# Side-chain preferences of a minibinder against a DUF6894 protein

The starting design is a 72-residue minibinder that rests three strands and their adjoining loops against a DUF6894 domain-containing protein from Rhizobiaceae. All structures and outcomes described here are computed predictions, not experimental measurements.

Target sequence: MARYFFHIMNGQAILDDIGVELSNIDDVRREAIRASGQMLSNGKHAWKGQAWQMIVADEDGTIIFGVNISIDRHGL

Starting design: SPIMRKGEALAALLKRRLSERGIDVEIEVVTDPGNRAVLVVERAGYKAKAFPLDENADESFVRDSVRVVANQ

Predicted structure:
């Protein structure tokens, strides 16, 4: 069990002061995906598919990985 | 913005203190609407570190951040 922090980096930061206790990296990855999807689908900010990033940090501030989401217009 | 200026000042101090220890980093300052910022510290060969701060951060924040980076 360790605590992980899920910070939004979308031109501005939205800092996670609370974090989530999780037991393994697969659960951390799943939580990052779930939380990012919730924020993008429910956000008051008009997200229109532009580049969006969440960084995941541990208790020591180490960035474990980032989630990058965007909508690619390929031929649209 | 005042928090961006503070973040940049503390980032410069942090980079200088680490350089004094022979540690080279690149630091990005990202601001939060809640009058906070985060320093994203990149050191070659190490995972990046995120150090959140608010308007009350001072040299003790830098000292603590130096300790964390140097103990990687």
């Amino acid at each position: 069990m360790a605590r992980y922090f899920f910070h939004i980096m979308n031109g501005q930061a939205i800092l996670d002061d609370i974090g989530v206790e999780l037991s393994n990296i697969d659960d951390v990855r799943r939580e990052a995906i779930r939380a990012s999807g919730q924020m993008l689908s429910n956000g008051k900010h008009a997200w229109k598919g532009q580049a969006w990033q969440m960084i995941v940090a541990d208790e020591d501030g180490t960035i474990i990985f980032g989630v990058n989401i965007s909508i690619d217009r390929h031929g649209l | 913005s005042p928090i961006m200026r503070k973040g940049e000042a503390l980032a410069a101090l942090l980079k200088r203190r680490l350089s004094e220890r022979g540690i080279d980093v690149e630091i990005e300052v990202v601001t939060d609407p809640g009058n906070r910022a985060v320093l994203v510290v990149e050191r070659a060969g190490y995972k990046a570190k995120a150090f959140p701060l608010d308007e009350n951060a001072d040299e003790s924040f830098v000292r603590d951040s130096v300790r964390v980076v140097a103990n990687q």

The binder meets two stretches of the target. At the first, binder V30, D32, P33 and V38 cover a patch formed by target M9, Q12, A13 and L15. Binder T31 makes a backbone hydrogen bond with target A13, while binder R36 lies against target L15 and forms a salt bridge with D17. At the second, binder K47 and K49 touch target T62, and the backbones of binder A48 and A50 pair with target I63 and G61, respectively.

Each mutant carries swaps in the binder and is compared with its parent, the best design up to that point.

## 1. Positions 31 and 68

Swapping T to E at position 31 and V to K at position 68 greatly raises predicted affinity. Position 31 keeps its backbone bond to target A13. On the second helix, K68 rests against target D60, which valine only grazes, so a longer, positive side chain may suit this acidic neighbour. This mutant alone cannot apportion the credit, and both swaps are carried forward.

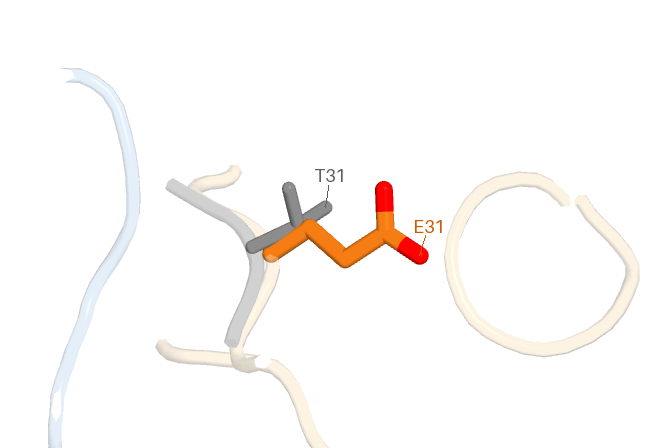
T to E at position 31, with the old side chain gray and the new orange; target residues, blue in other close-ups, are too distant to appear. Only one of the repeated predictions is pictured each time, with dashes for its possible hydrogen bonds; the discussion ignores those that don't recur across predictions.

## 2. Position 38

Changing V to I at position 38 leaves a stronger predicted binder. Isoleucine retains the contacts with target M9 and L15 and also reaches H7, suggesting that its extra carbon fills this largely nonpolar space better. The mutant becomes the parent.

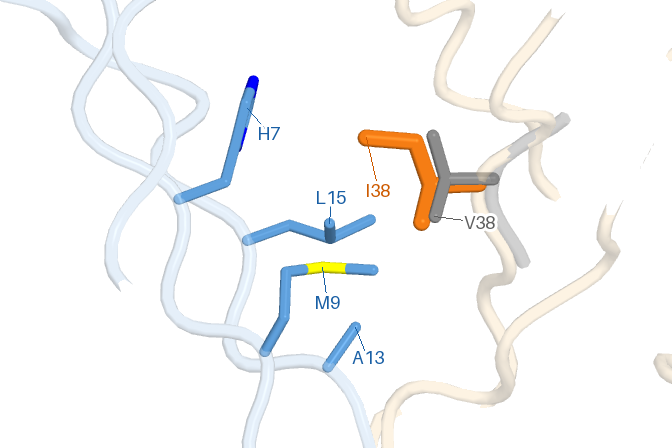
V to I at position 38, among target H7, M9, A13 and L15.

## 3. Position 51

The swap of F to D at position 51 sharply weakens modelled binding. F51 only brushes target D60 and G61, yet the mutant cannot be placed reliably on the target. Aspartate may repel D60 or destabilize the binder's third strand. The parent keeps F51.

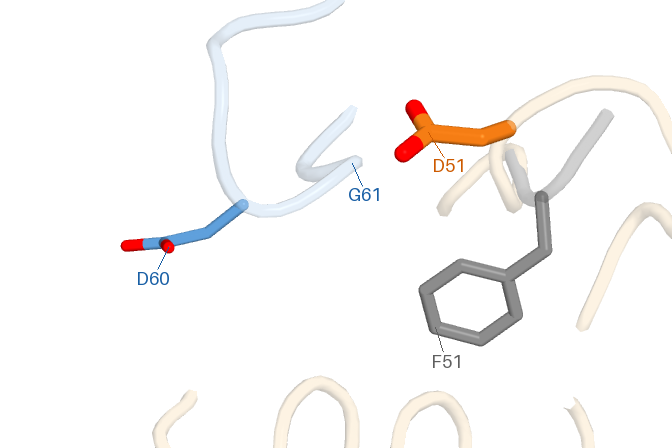
F to D at position 51, overlaid on the parent's pose beside target D60 and G61.

## 4. Position 38

The likely effect of I to K at position 38 is much weaker predicted binding. Isoleucine nestles against target H7, M9 and L15, whereas lysine yields no dependable bound arrangement. Burying a charge in this patch is probably costly, and I38 stays.

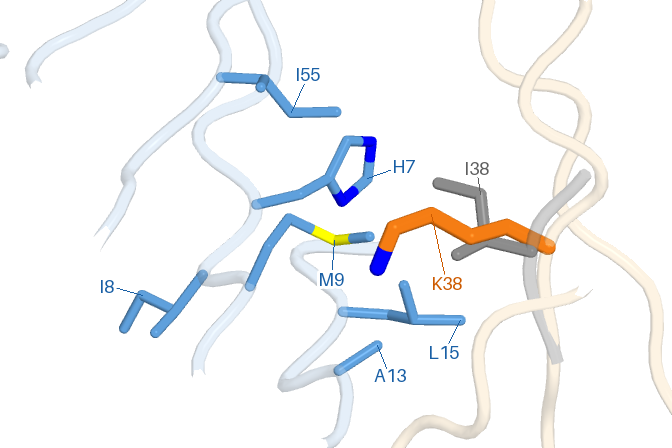
I to K at position 38, overlaid on the parent's pose near target H7, M9, L15 and I55.

## 5. Positions 32 and 47

The mutant with D to V at position 32 and K to Y at position 47 is modelled as a poorer binder. Y47 still touches target T62, and V32 still touches A13 and L15, but the hydrogen bond to the L15 backbone disappears. Binder V30 also loses target Q12 and A13, and binder E31 loses its backbone bond. Branched valine may displace the first strand, although tyrosine could share the blame. Neither swap is kept.

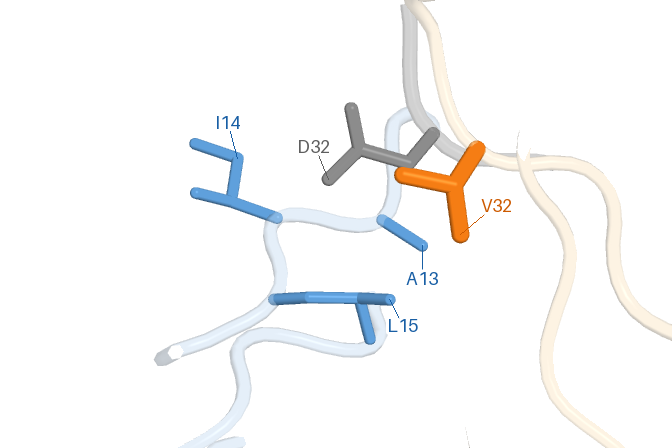
D to V at position 32, beside target A13, I14 and L15.

## 6. Position 31

Reverting E to T at position 31 keeps predicted affinity about the same. Both residues bond to target A13 through the backbone, so the side chain appears to matter little. This points to K68 as the source of the first mutant's gain. The parent retains E31.

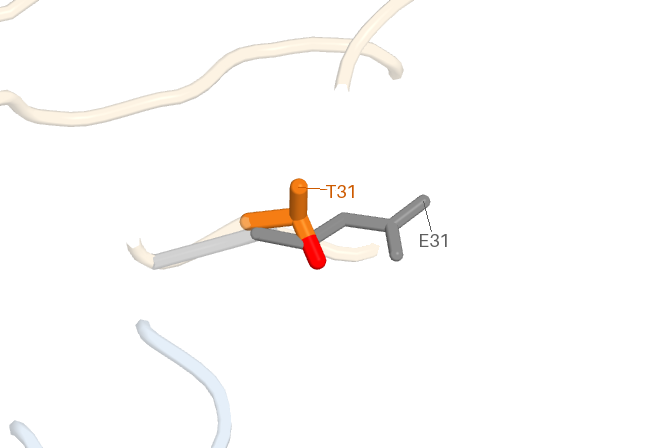
E to T at position 31, with no target residue near enough to draw.

## 7. Position 38

Swapping I to M at position 38 leaves a weaker predicted binder. Both touch target H7, M9 and L15, so the contacts do not explain the loss. Isoleucine, which is retained, may benefit from being more rigid and better suited to a strand.

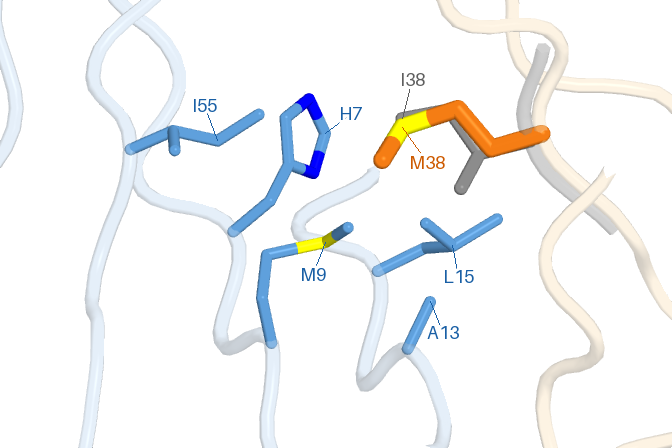
I to M at position 38, among target H7, M9, L15 and I55.

## 8. Position 32

The swap of D to A at position 32 strengthens computed binding. Alanine stays against target A13 and L15, although the hydrogen bond to L15 is gone and binder I38 loses target M9. Removing a charge from a nonpolar surface, without adding bulk, plausibly outweighs those losses. This mutant is the new parent.

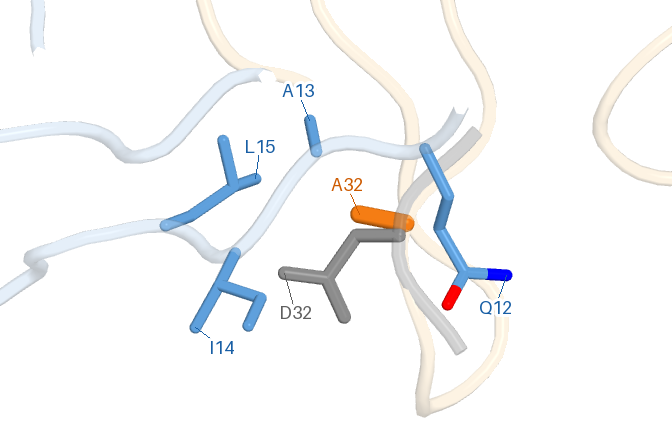
D to A at position 32, beside target Q12, A13, I14 and L15.

## 9. Position 48

With A to G at position 48, binding is expected to be neither appreciably stronger nor weaker. The backbone bond to target I63 survives, and alanine's methyl group seems dispensable. The parent is unchanged.

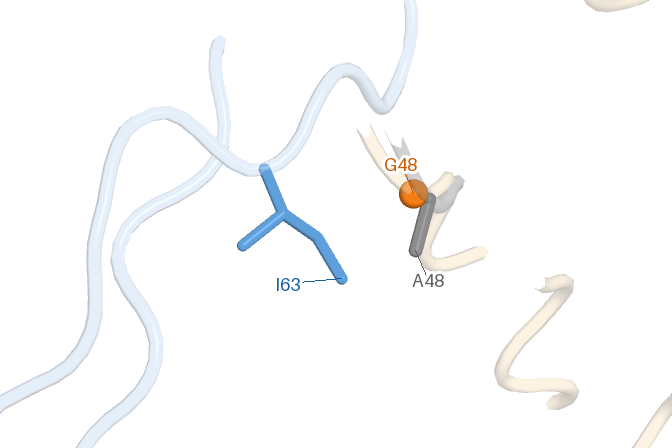
A to G at position 48, next to target I63.

## 10. Positions 47 and 48

The mutant with K to P at position 47 and A to S at position 48 is predicted to behave much like the parent. Proline takes over the contact with target T62, and serine preserves the backbone bond to I63. This loop apparently does not need lysine's charge. Neither swap is adopted.

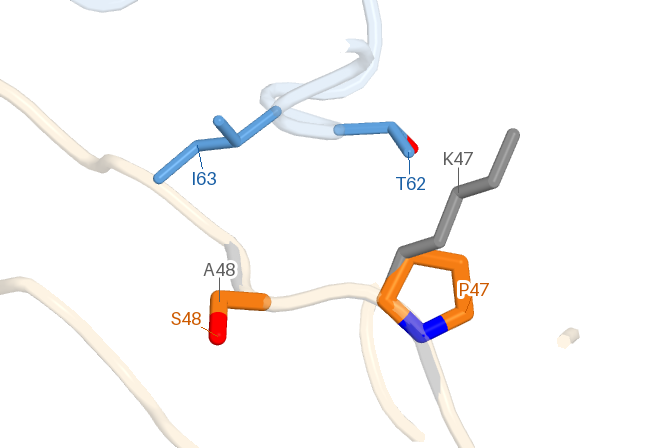
K to P at position 47 and A to S at position 48, by target T62 and I63.

## 11. Positions 32 and 36

Together, A to G at position 32 and R to L at position 36 greatly lower predicted affinity. Glycine loses target L15 and merely skims Q12 and A13. Leucine keeps target L15 but forfeits the salt bridge to D17. New contacts, from binder I38 to target A13 and binder P52 to target L15, do not compensate. Either swap could be responsible, and both are discarded.

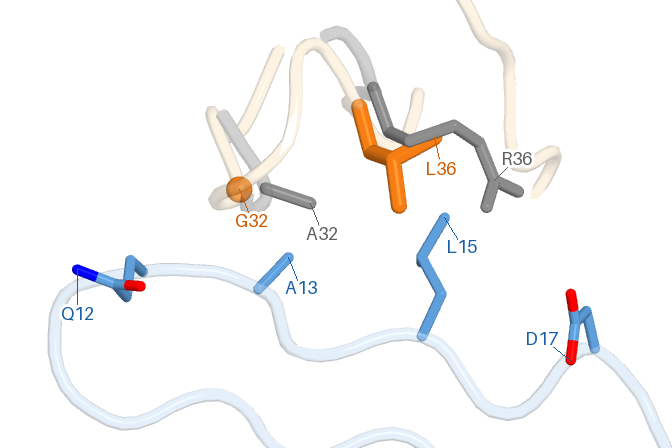
A to G at position 32 and R to L at position 36, with target Q12, A13, L15 and D17.

## 12. Position 48

Changing A to F at position 48 leaves a binder predicted to be about equally good. The backbone bond to target I63 again persists while other contacts shift. Binder I38 gains target M9, F51 settles against target G61, K47 trades target T62 for a hydrogen bond to Q53, and P33 loses target Q12. The parent stands.

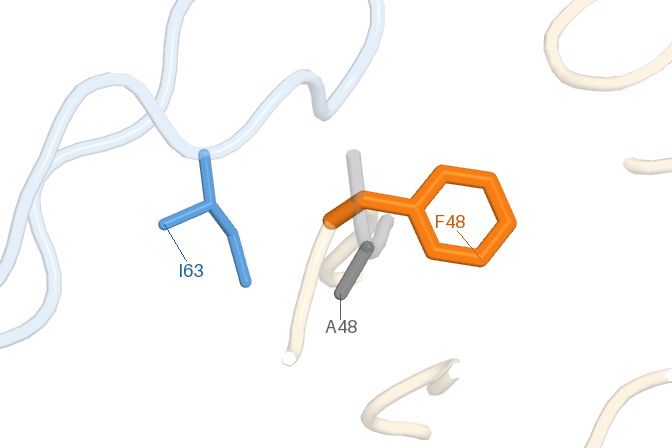
A to F at position 48, next to target I63.

## 13. Positions 44 and 48

Swapping A to E at position 44 and A to G at position 48 leaves modelled binding essentially as it is. Position 44 has no lasting target contact with either residue, and glycine maintains the backbone bond to target I63. Neither is carried forward.

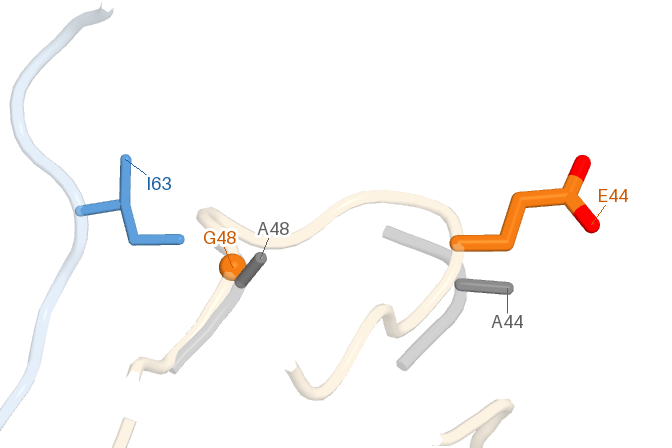
A to E at position 44 and A to G at position 48, with target I63.

## 14. Position 32

The expected effect of A to L at position 32 is far weaker binding. Alanine fits against target A13 and L15, but with leucine no convincing complex emerges. The space probably cannot hold a large side chain, even a nonpolar one, so A32 remains.

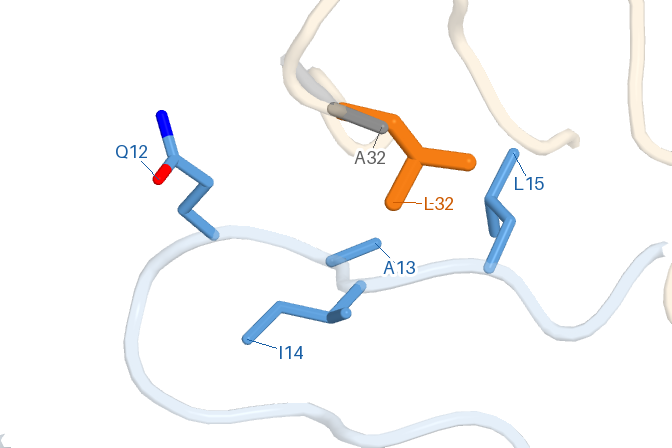
A to L at position 32, overlaid on the parent's pose near target Q12, A13, I14 and L15.

## 15. Positions 37 and 68

The mutant with A to Q at position 37 and K to Y at position 68 is predicted to be a compromised binder. Position 37 still only grazes target L15, Y68 keeps target D60, and binder I38 regains target M9, so the contacts offer no clear cause. Glutamine's bulk or the loss of lysine's charge may contribute. The parent is retained.

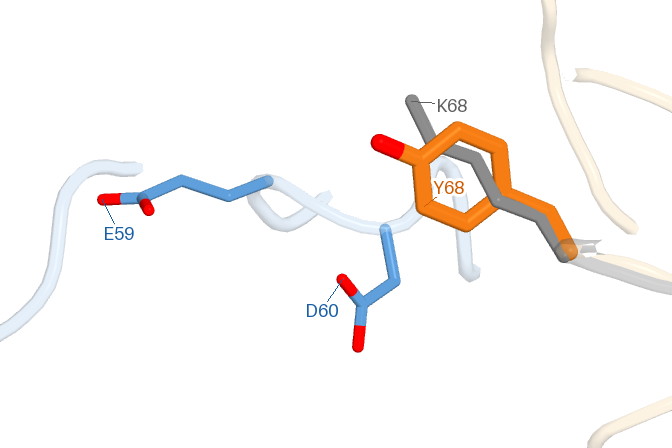
K to Y at position 68, beside target E59 and D60.

## 16. Positions 47 and 68

Combining K to R at position 47 with K to Y at position 68 keeps predicted affinity roughly level. Arginine holds target T62 and also reaches I64, hydrogen bonding to its backbone, while Y68 stays against target D60. Either tyrosine is tolerated or arginine offsets its cost. Neither swap is kept.

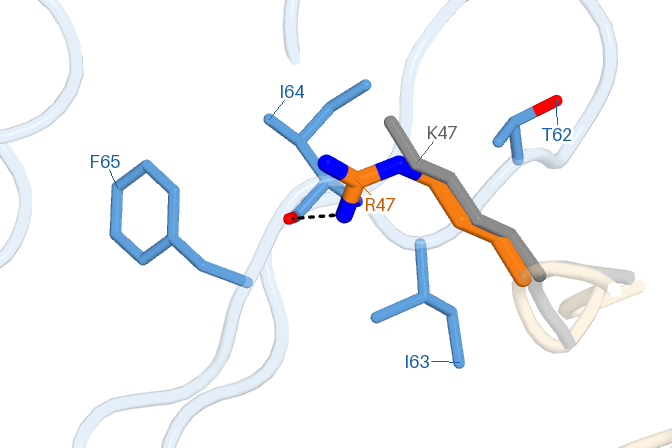
K to R at position 47, with target T62, I63, I64 and F65.

## What the target favors

The best design is mutant 8, which carries E31, A32, I38 and K68 and is predicted to bind far better than the start, with a confidently modelled interface.

Final design: SPIMRKGEALAALLKRRLSERGIDVEIEVVEAPGNRAILVVERAGYKAKAFPLDENADESFVRDSVRKVANQ

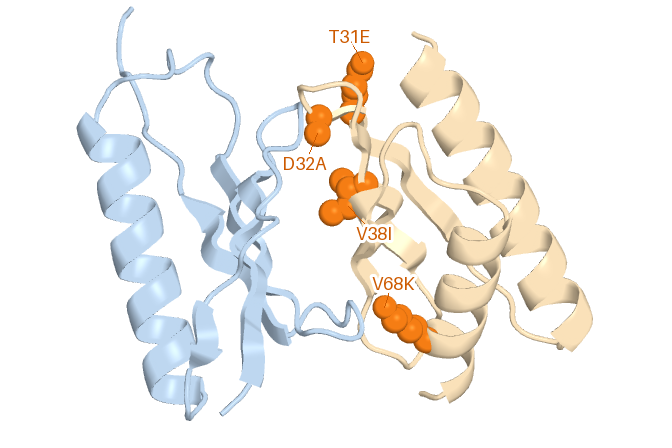
The final complex, with the target pale blue, the binder pale orange and side chains that differ from the start as orange spheres.

Around target H7, M9, A13 and L15, the predictions favor closely fitted nonpolar side chains: alanine at binder position 32 and isoleucine at 38. They also favor lysine at binder position 68, which reaches target D60, though its charge is not shown to be essential. Binder F51 is best retained, as is R36 with its salt bridge to target D17, although R36 is only ever changed alongside another residue.

Binder positions 31, 48 and 50 pair with the target's backbone. Positions 31 and 48 tolerate every side chain tried, and position 47 appears fairly permissive. The swaps to avoid are leucine at 32, lysine or methionine at 38, aspartate at 51, and glycine at 32 combined with leucine at 36.